# Side-chain swaps in a minibinder against a STAS domain protein

The binder covers a surface made largely of loops and helices on a STAS domain-containing protein from Mycobacteriaceae. Aromatic and basic side chains lie together there, alongside a polar loop and the target's C-terminal stretch. Every structure and effect described here comes from computation, not measurement.

Target sequence: MHVTSPTAPMTAGRGHTASFATRWLPQSAAVITVHGELDAASAPAFATYAMRHTFHTRRLVIDLTGVEFFGTAGLAALEDLDGRCSAKSVAWGLTSCPAVDRLLRLSTATLPVYPTVSKALTELDAKAARSLQLVPQPR

Starting binder, with 89 residues and four helices: STGEAIDAVLEQLSPAEADQMERILQEIRDAEKEILRNPGLSVAEKRRQLIERFDQIVANYPGHSEDQKKLLKLLKKQMLQDFDHLMAQ

Here is the predicted structure of the unmutated complex.
Amino acid sequence: MHVTSPTAPMTAGRGHTASFATRWLPQSAAVITVHGELDAASAPAFATYAMRHTFHTRRLVIDLTGVEFFGTAGLAALEDLDGRCSAKSVAWGLTSCPAVDRLLRLSTATLPVYPTVSKALTELDAKAARSLQLVPQPR
Amino acid sequence: STGEAIDAVLEQLSPAEADQMERILQEIRDAEKEILRNPGLSVAEKRRQLIERFDQIVANYPGHSEDQKKLLKLLKKQMLQDFDHLMAQ
């Protein structure tokens, strides 16, 4: 799959058997792409990596479509991220895959899942615009 | 990108420095909401007030390290880039 967005500078991180890469997008948005395994060994590094993005972003998407294994430690990291994003008013969501879906179905957690990164970014932008109640300006 | 540059500087901050920057950014974003939602301000007036208020908030916290100064410059750039894009829609 080729990138469908303009090429943006990348930031990368690693946690044991997982890799993380960030694509920084205009309007204070970021997409974190995760590959490999999110388990007890890697999930803490993922959580630390993702939490840093809540400092200055307004929209954050976690792309989990490339994840090969997803355990309860990964789910806990997403739940922690959800709480942090709520506390910081960061609009966020994730894209899933079979490994992640299996865990989400076994959990009572309600996490913001989107079918694609593109759809997530569009929906999060629409939410932000609605919350601002912009008023036309006099000249 | 400005977002990448911000992340790079943030990684270099001490926990105490980062905590201070987080408080400052929260004050800036609160002021930003107040300004953006004010129906009595034109686009030009909103932009001017964003810059003025950013500088006022920063001035209330003297003694910034060089890395904190670099971060504040980038945060101001990001705020204005986001504003300009929002108003062009």

Each step makes one swap in the parent, meaning the best design up to that point.

## 1. L25W

With L25W, in binder helix 2, the design ranks higher than the start. Leu25 rests against target Phe55 and His56, whereas Trp25 stays on Phe55 and hydrogen-bonds to its backbone, which a leucine side chain cannot do. Binder Arg29 also moves from the backbone of target His56 to that of Lys88 and Ser89, while binder Met21 and Pro39 lose contacts. The new hydrogen bonds may outweigh those losses. Trp25 is carried forward.

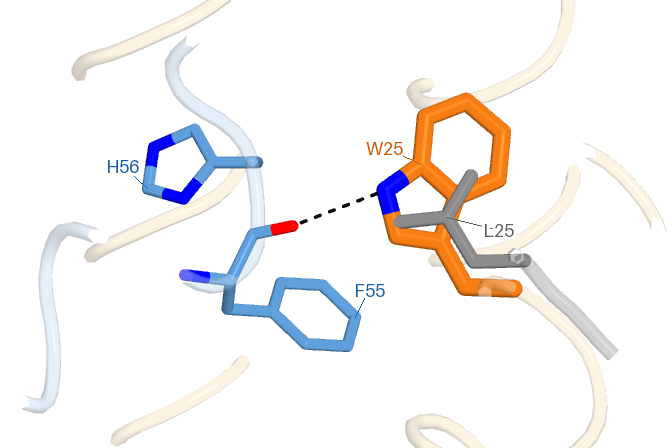
L25W beside target Phe55 and His56, with the old side chain gray, the new one orange and target residues blue. Each close-up shows one of several predicted models, with close polar atoms joined by dashes; some don't hold up in repeat predictions, and the text doesn't count them.

## 2. L10F

L10F, in helix 1, is predicted to be beneficial and joins the parent. Both side chains lie against target Phe55. An aromatic ring may fit there better than branched leucine, but the partner is unchanged, so the contacts alone do not explain the gain.

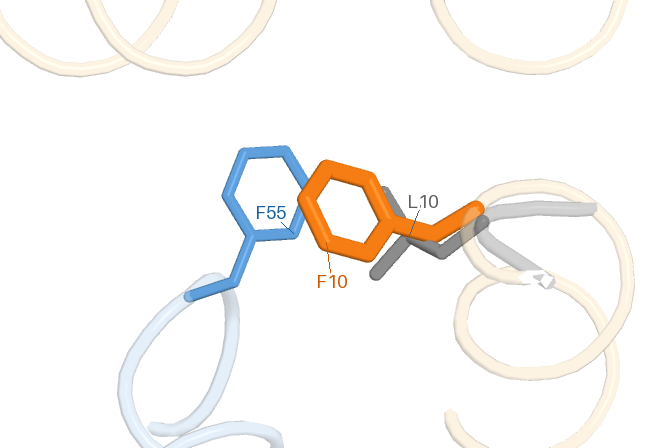
L10F next to target Phe55, with the old binder superimposed on the new pose.

## 3. D7F

Computed binding goes up with D7F, also in helix 1. Asp7 touches target Trp24 and forms a salt bridge with Arg52. Phe7 gives up the charge pair and nestles among target Thr11, Trp24, Arg52, His53 and His56. This patch of rings and an arginine's long side chain seems to reward broad packing more than charge complementarity. The parent now carries Phe7, Phe10 and Trp25.

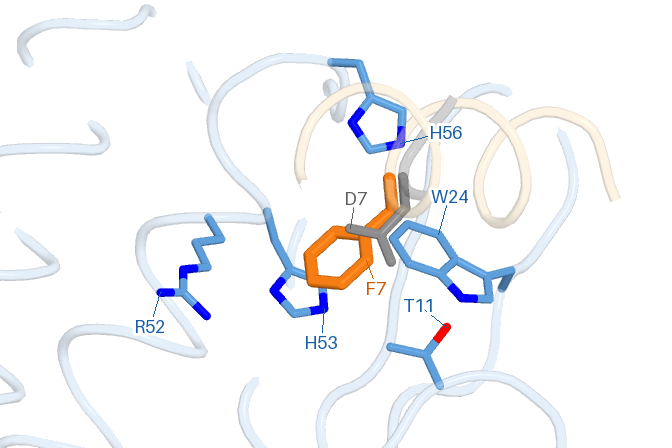
D7F among target Thr11, Trp24, Arg52, His53 and His56.

## 4. L36F

The helix 2 swap L36F is predicted to be neutral. Leu36 meets target Leu132, and the larger Phe36 reaches Leu134 as well, but neighbouring binder Arg37 loses its hydrogen bond to the backbone of target Ser131. The changes may offset each other, or this edge may contribute little. The parent keeps Leu36.

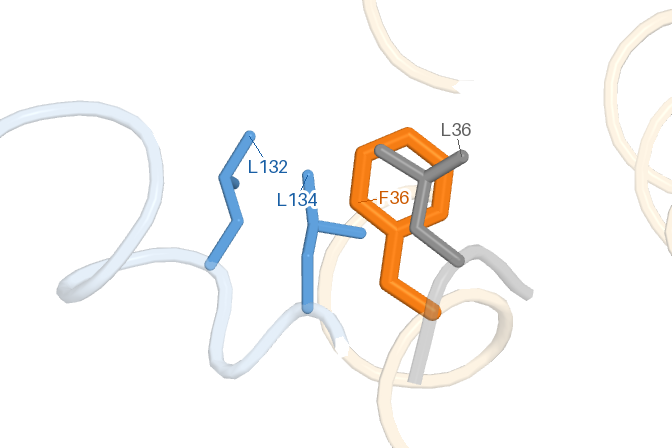
L36F with target Leu132 and Leu134.

## 5. R37K

R37K, near the end of helix 2, leaves the ranking about where it is. Arg37 hydrogen-bonds to the backbone of target Ser131 and leans on Val135. The shorter lysine keeps the positive charge but lies against target Leu132 instead, which suggests that the arginine's particular contacts are replaceable. The swap is not retained.

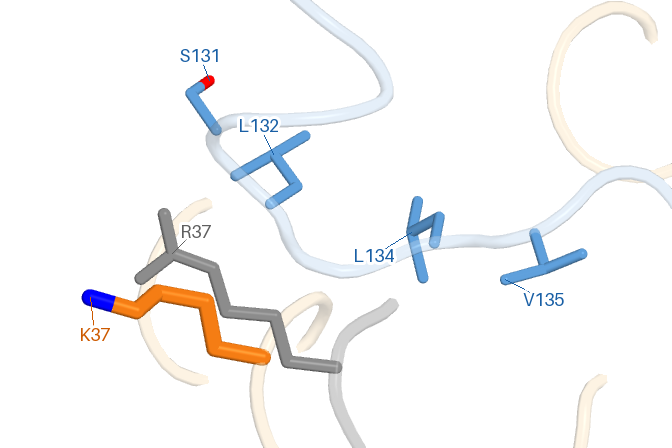
R37K near target Ser131, Leu132, Leu134 and Val135.

## 6. Q78R

Q78R, in helix 4, is predicted to be severely damaging. Gln78 links separate target loops by hydrogen-bonding to Ser28 and to the backbone of His56. Arg78 still bonds to Ser28 and presses against it, but the His56 link is gone. Glutamine's amide can both donate and accept hydrogen bonds, whereas arginine's side chain only donates. That difference, or extra bulk and positive charge on a basic surface, could account for the large drop. Gln78 stays.

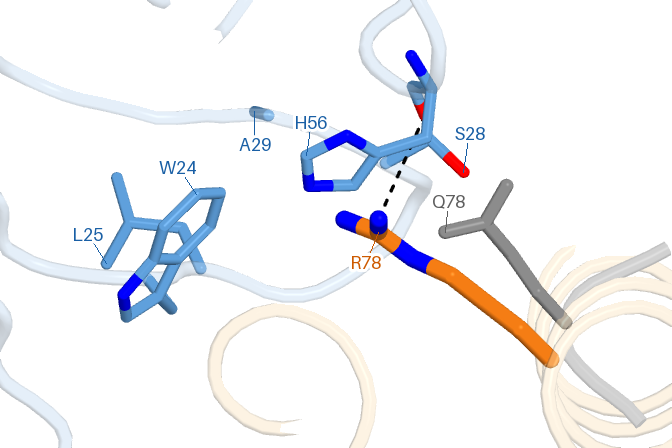
Q78R with target Trp24, Leu25, Ser28, Ala29 and His56.

## 7. K33L

With K33L in helix 2, the design ranks about level with the parent. Lys33 only grazes target Ser89 and Leu132, and Leu33 just brushes Leu132. The added hydrophobic surface apparently finds little to bury itself against, and the parent is unchanged.

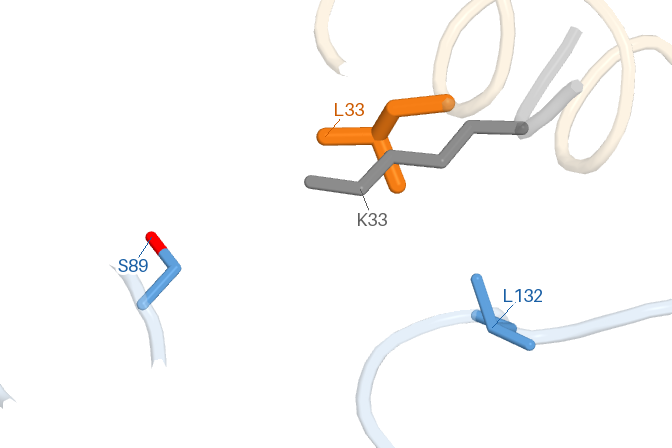
K33L near target Ser89 and Leu132.

## 8. F10E

F10E, in helix 1, is predicted to be tolerated, with no clear gain. Glu10 maintains contact with target Phe55 and adds a salt bridge to Arg52. Binder Phe7 picks up target Tyr49 and a backbone hydrogen bond to Arg52, while binder Leu36 leaves target Leu132. The new interactions may compensate for the missing ring, so this position need not be aromatic. Phe10 remains in the parent.

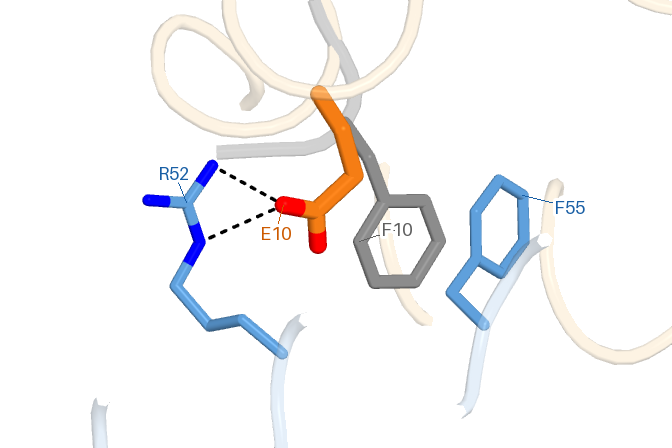
F10E beside target Arg52 and Phe55.

## 9. E11N

Computed binding hardly moves with E11N, in helix 1. Glu11 lies along target Arg52 and pairs with its charge, while the shorter, uncharged Asn11 keeps only the packing. The salt bridge seems to add little, as is common where water competes for charged groups. The parent retains Glu11.

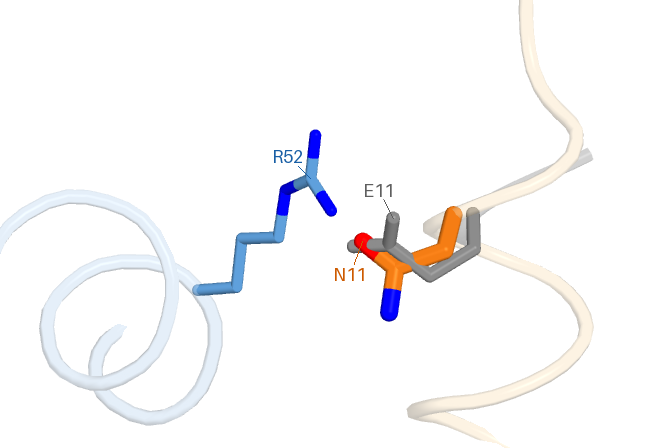
E11N next to target Arg52.

## 10. W25A

The helix 2 swap W25A ranks about the same as the parent. Ala25 still touches target Phe55 but cannot make tryptophan's hydrogen bond to its backbone. Binder Arg29 now bonds to that backbone, and binder Asp82 loses its salt bridge to target Arg58. Arg29 may be standing in for the indole, and the result argues against bulk alone as the source of the gain in step 1. Trp25 is kept.

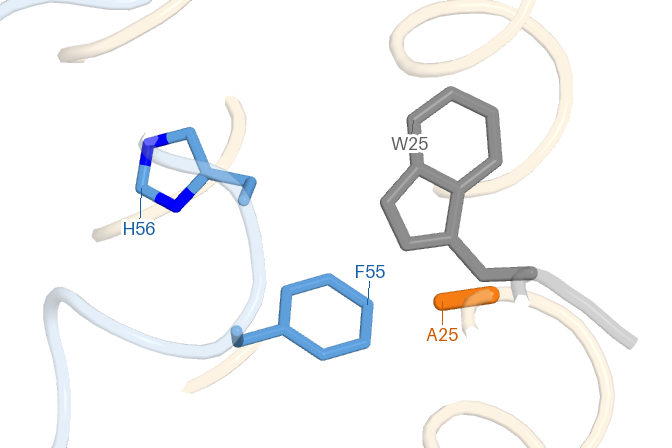
W25A with target Phe55 and His56.

## 11. L75E

The design ranks lower with L75E, in helix 4. Leu75 sits against target Phe55, and Glu75 touches both Phe55 and His56, bringing a carboxylate to a spot where shedding water is probably costly. Binder Gly3 and Phe7 lose their hold on target His56, and binder Trp25 loses its bond to the Phe55 backbone. New contacts, including a salt bridge from binder Glu22 to target Arg84, apparently fail to compensate. The swap is dropped.

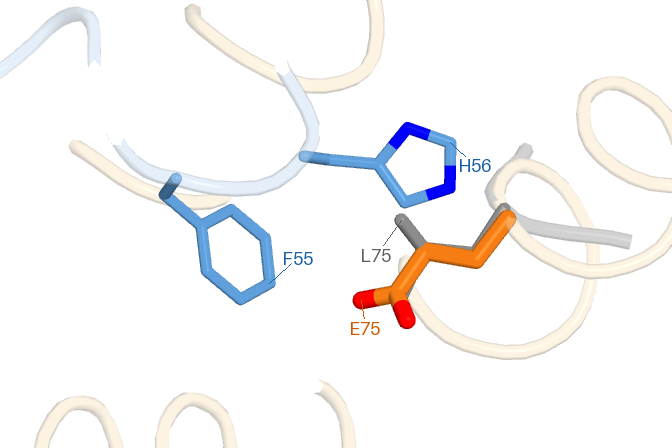
L75E beside target Phe55 and His56.

## 12. K33F

K33F, in helix 2, is predicted to be neutral. Phe33 makes real contact with target Leu132, which lysine scarcely reaches, but binder Arg37 loses its hydrogen bond to the backbone of target Ser131. As in step 4, extra packing on the C-terminal stretch brings no net benefit. Lys33 stays.

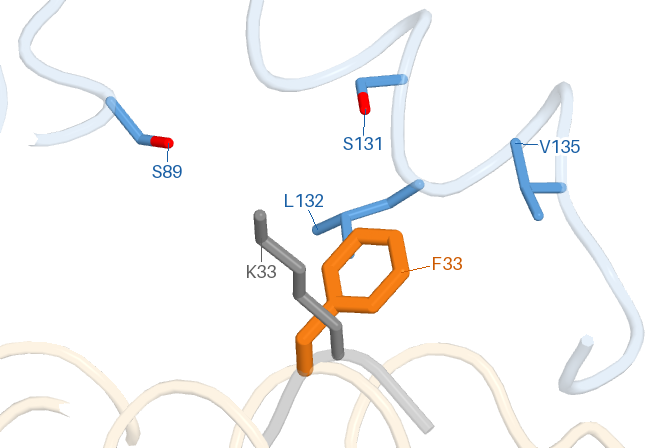
K33F near target Ser89, Ser131, Leu132 and Val135.

## 13. D82Y

After D82Y, in helix 4, computed binding holds steady. Asp82 touches target Gln27, hydrogen-bonds to Ser28 and forms a salt bridge with Arg58, whereas Tyr82 simply rests on Gln27 and Arg58. Binder His85 shifts its hydrogen bond from target Gln27 to Asp125, binder Gln89 also bonds to Asp125, and binder Lys33 bonds to target Ser89. One polar network seems to replace another of similar worth. The parent keeps Asp82.

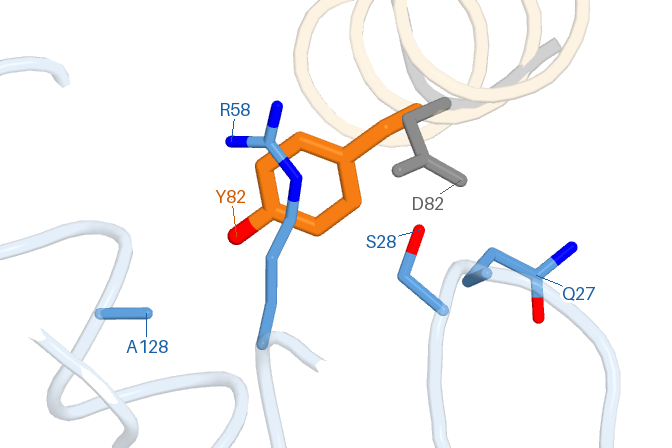
D82Y with target Gln27, Ser28, Arg58 and Ala128.

## 14. L71I

L71I, in helix 4, is predicted to be tolerated but no better. Both isomers contact target Phe55, suggesting that either branching pattern fits. Binder His85 loses its hydrogen bond to target Gln27 at no evident cost. Leu71 remains.

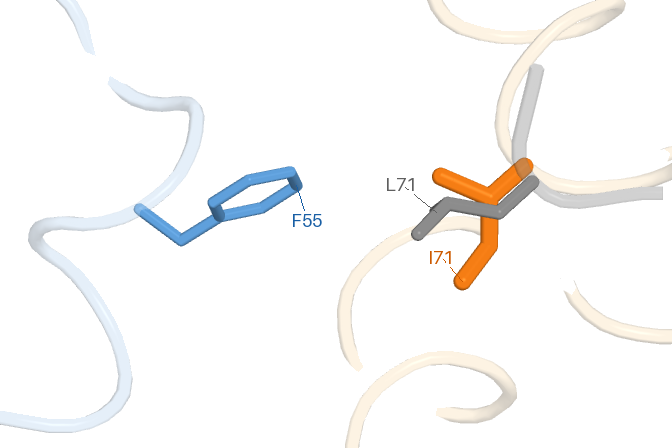
L71I next to target Phe55.

## 15. E11Q

The ranking is essentially unchanged by E11Q, in helix 1. Gln11 stays against target Arg52, with a hydrogen bond in place of the salt bridge. Together with step 9, this suggests that a negative charge is optional here. The swap is not carried forward.

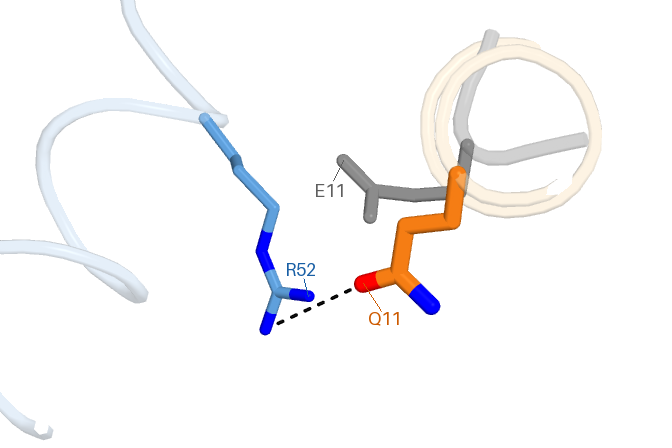
E11Q beside target Arg52.

## 16. L36M

L36M, in helix 2, ranks alongside the parent. The flexible methionine touches target Leu134, where leucine touches Leu132. Leucine, phenylalanine and methionine fare alike, so it appears to matter little which target leucine is covered. Leu36 is retained.

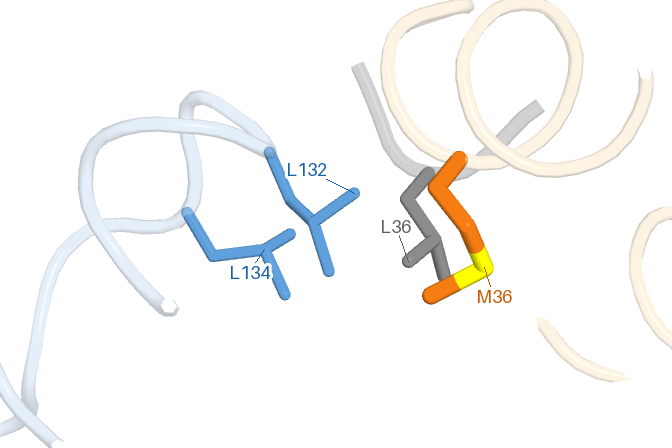
L36M with target Leu132 and Leu134.

## 17. L86R

L86R, near the end of helix 4, is predicted to be neutral. Leu86 skims target Leu132 and Gln133, and Arg86 makes only glancing contact with Gln27, Asp125 and Ala129. Binder Asp82 gains a backbone hydrogen bond to target Gln27. Position 86 is probably too peripheral for the added charge to matter, and the parent stands.

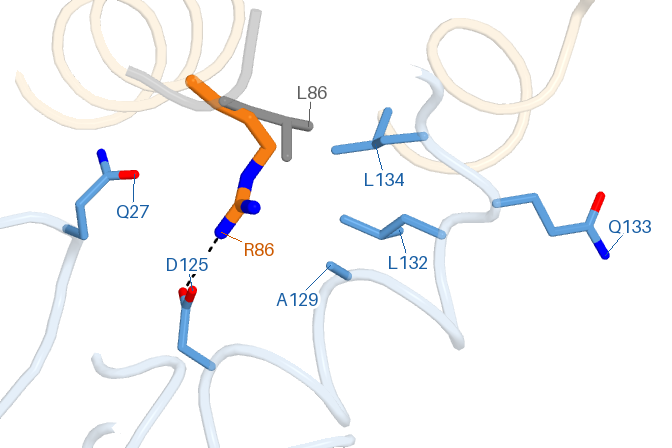
L86R near target Gln27, Asp125, Ala129, Leu132, Gln133 and Leu134.

## The resulting design

The best design overall is D7F/L10F/W25A's counterpart with tryptophan retained, that is, D7F/L10F/L25W relative to the start. It ranks far better than the starting binder, and its interface is predicted with confidence.

Final sequence: STGEAIFAVFEQLSPAEADQMERIWQEIRDAEKEILRNPGLSVAEKRRQLIERFDQIVANYPGHSEDQKKLLKLLKKQMLQDFDHLMAQ

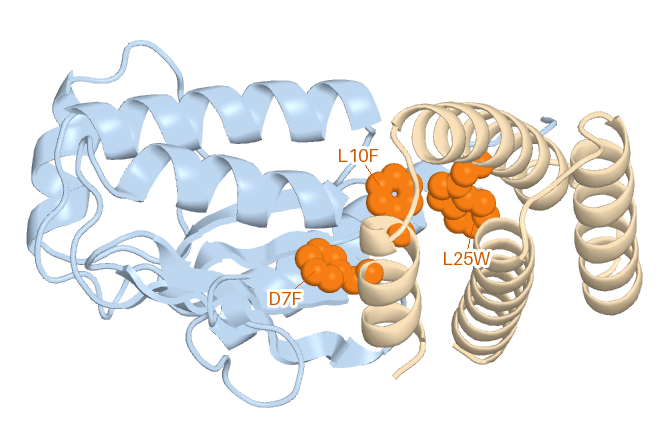
The whole complex, with the target pale blue, the binder pale orange and the side chains changed by D7F/L10F/L25W as orange spheres.

## What this target wants from a binder

The predictions favor a binder that surrounds target Phe55 and His56 with mostly nonpolar side chains and extends onto the patch around Trp24 and Arg52. At binder position 7 they prefer phenylalanine to aspartate. Phenylalanine at 10 and tryptophan at 25 each improve on leucine, although glutamate at 10 or alanine at 25 does about as well in the improved design, possibly through replacement polar contacts. Position 71 accepts leucine or isoleucine.

The predictions also favor keeping binder Leu75, a hydrophobic partner for target Phe55, and binder Gln78, whose amide bridges target Ser28 and the His56 backbone. The swaps to avoid are glutamate at 75 and, above all, arginine at 78. Binder positions 11, 33, 36, 37, 82 and 86 tolerate the swaps tried, and added hydrophobic bulk facing the target's C-terminal stretch brings no gain in predicted binding.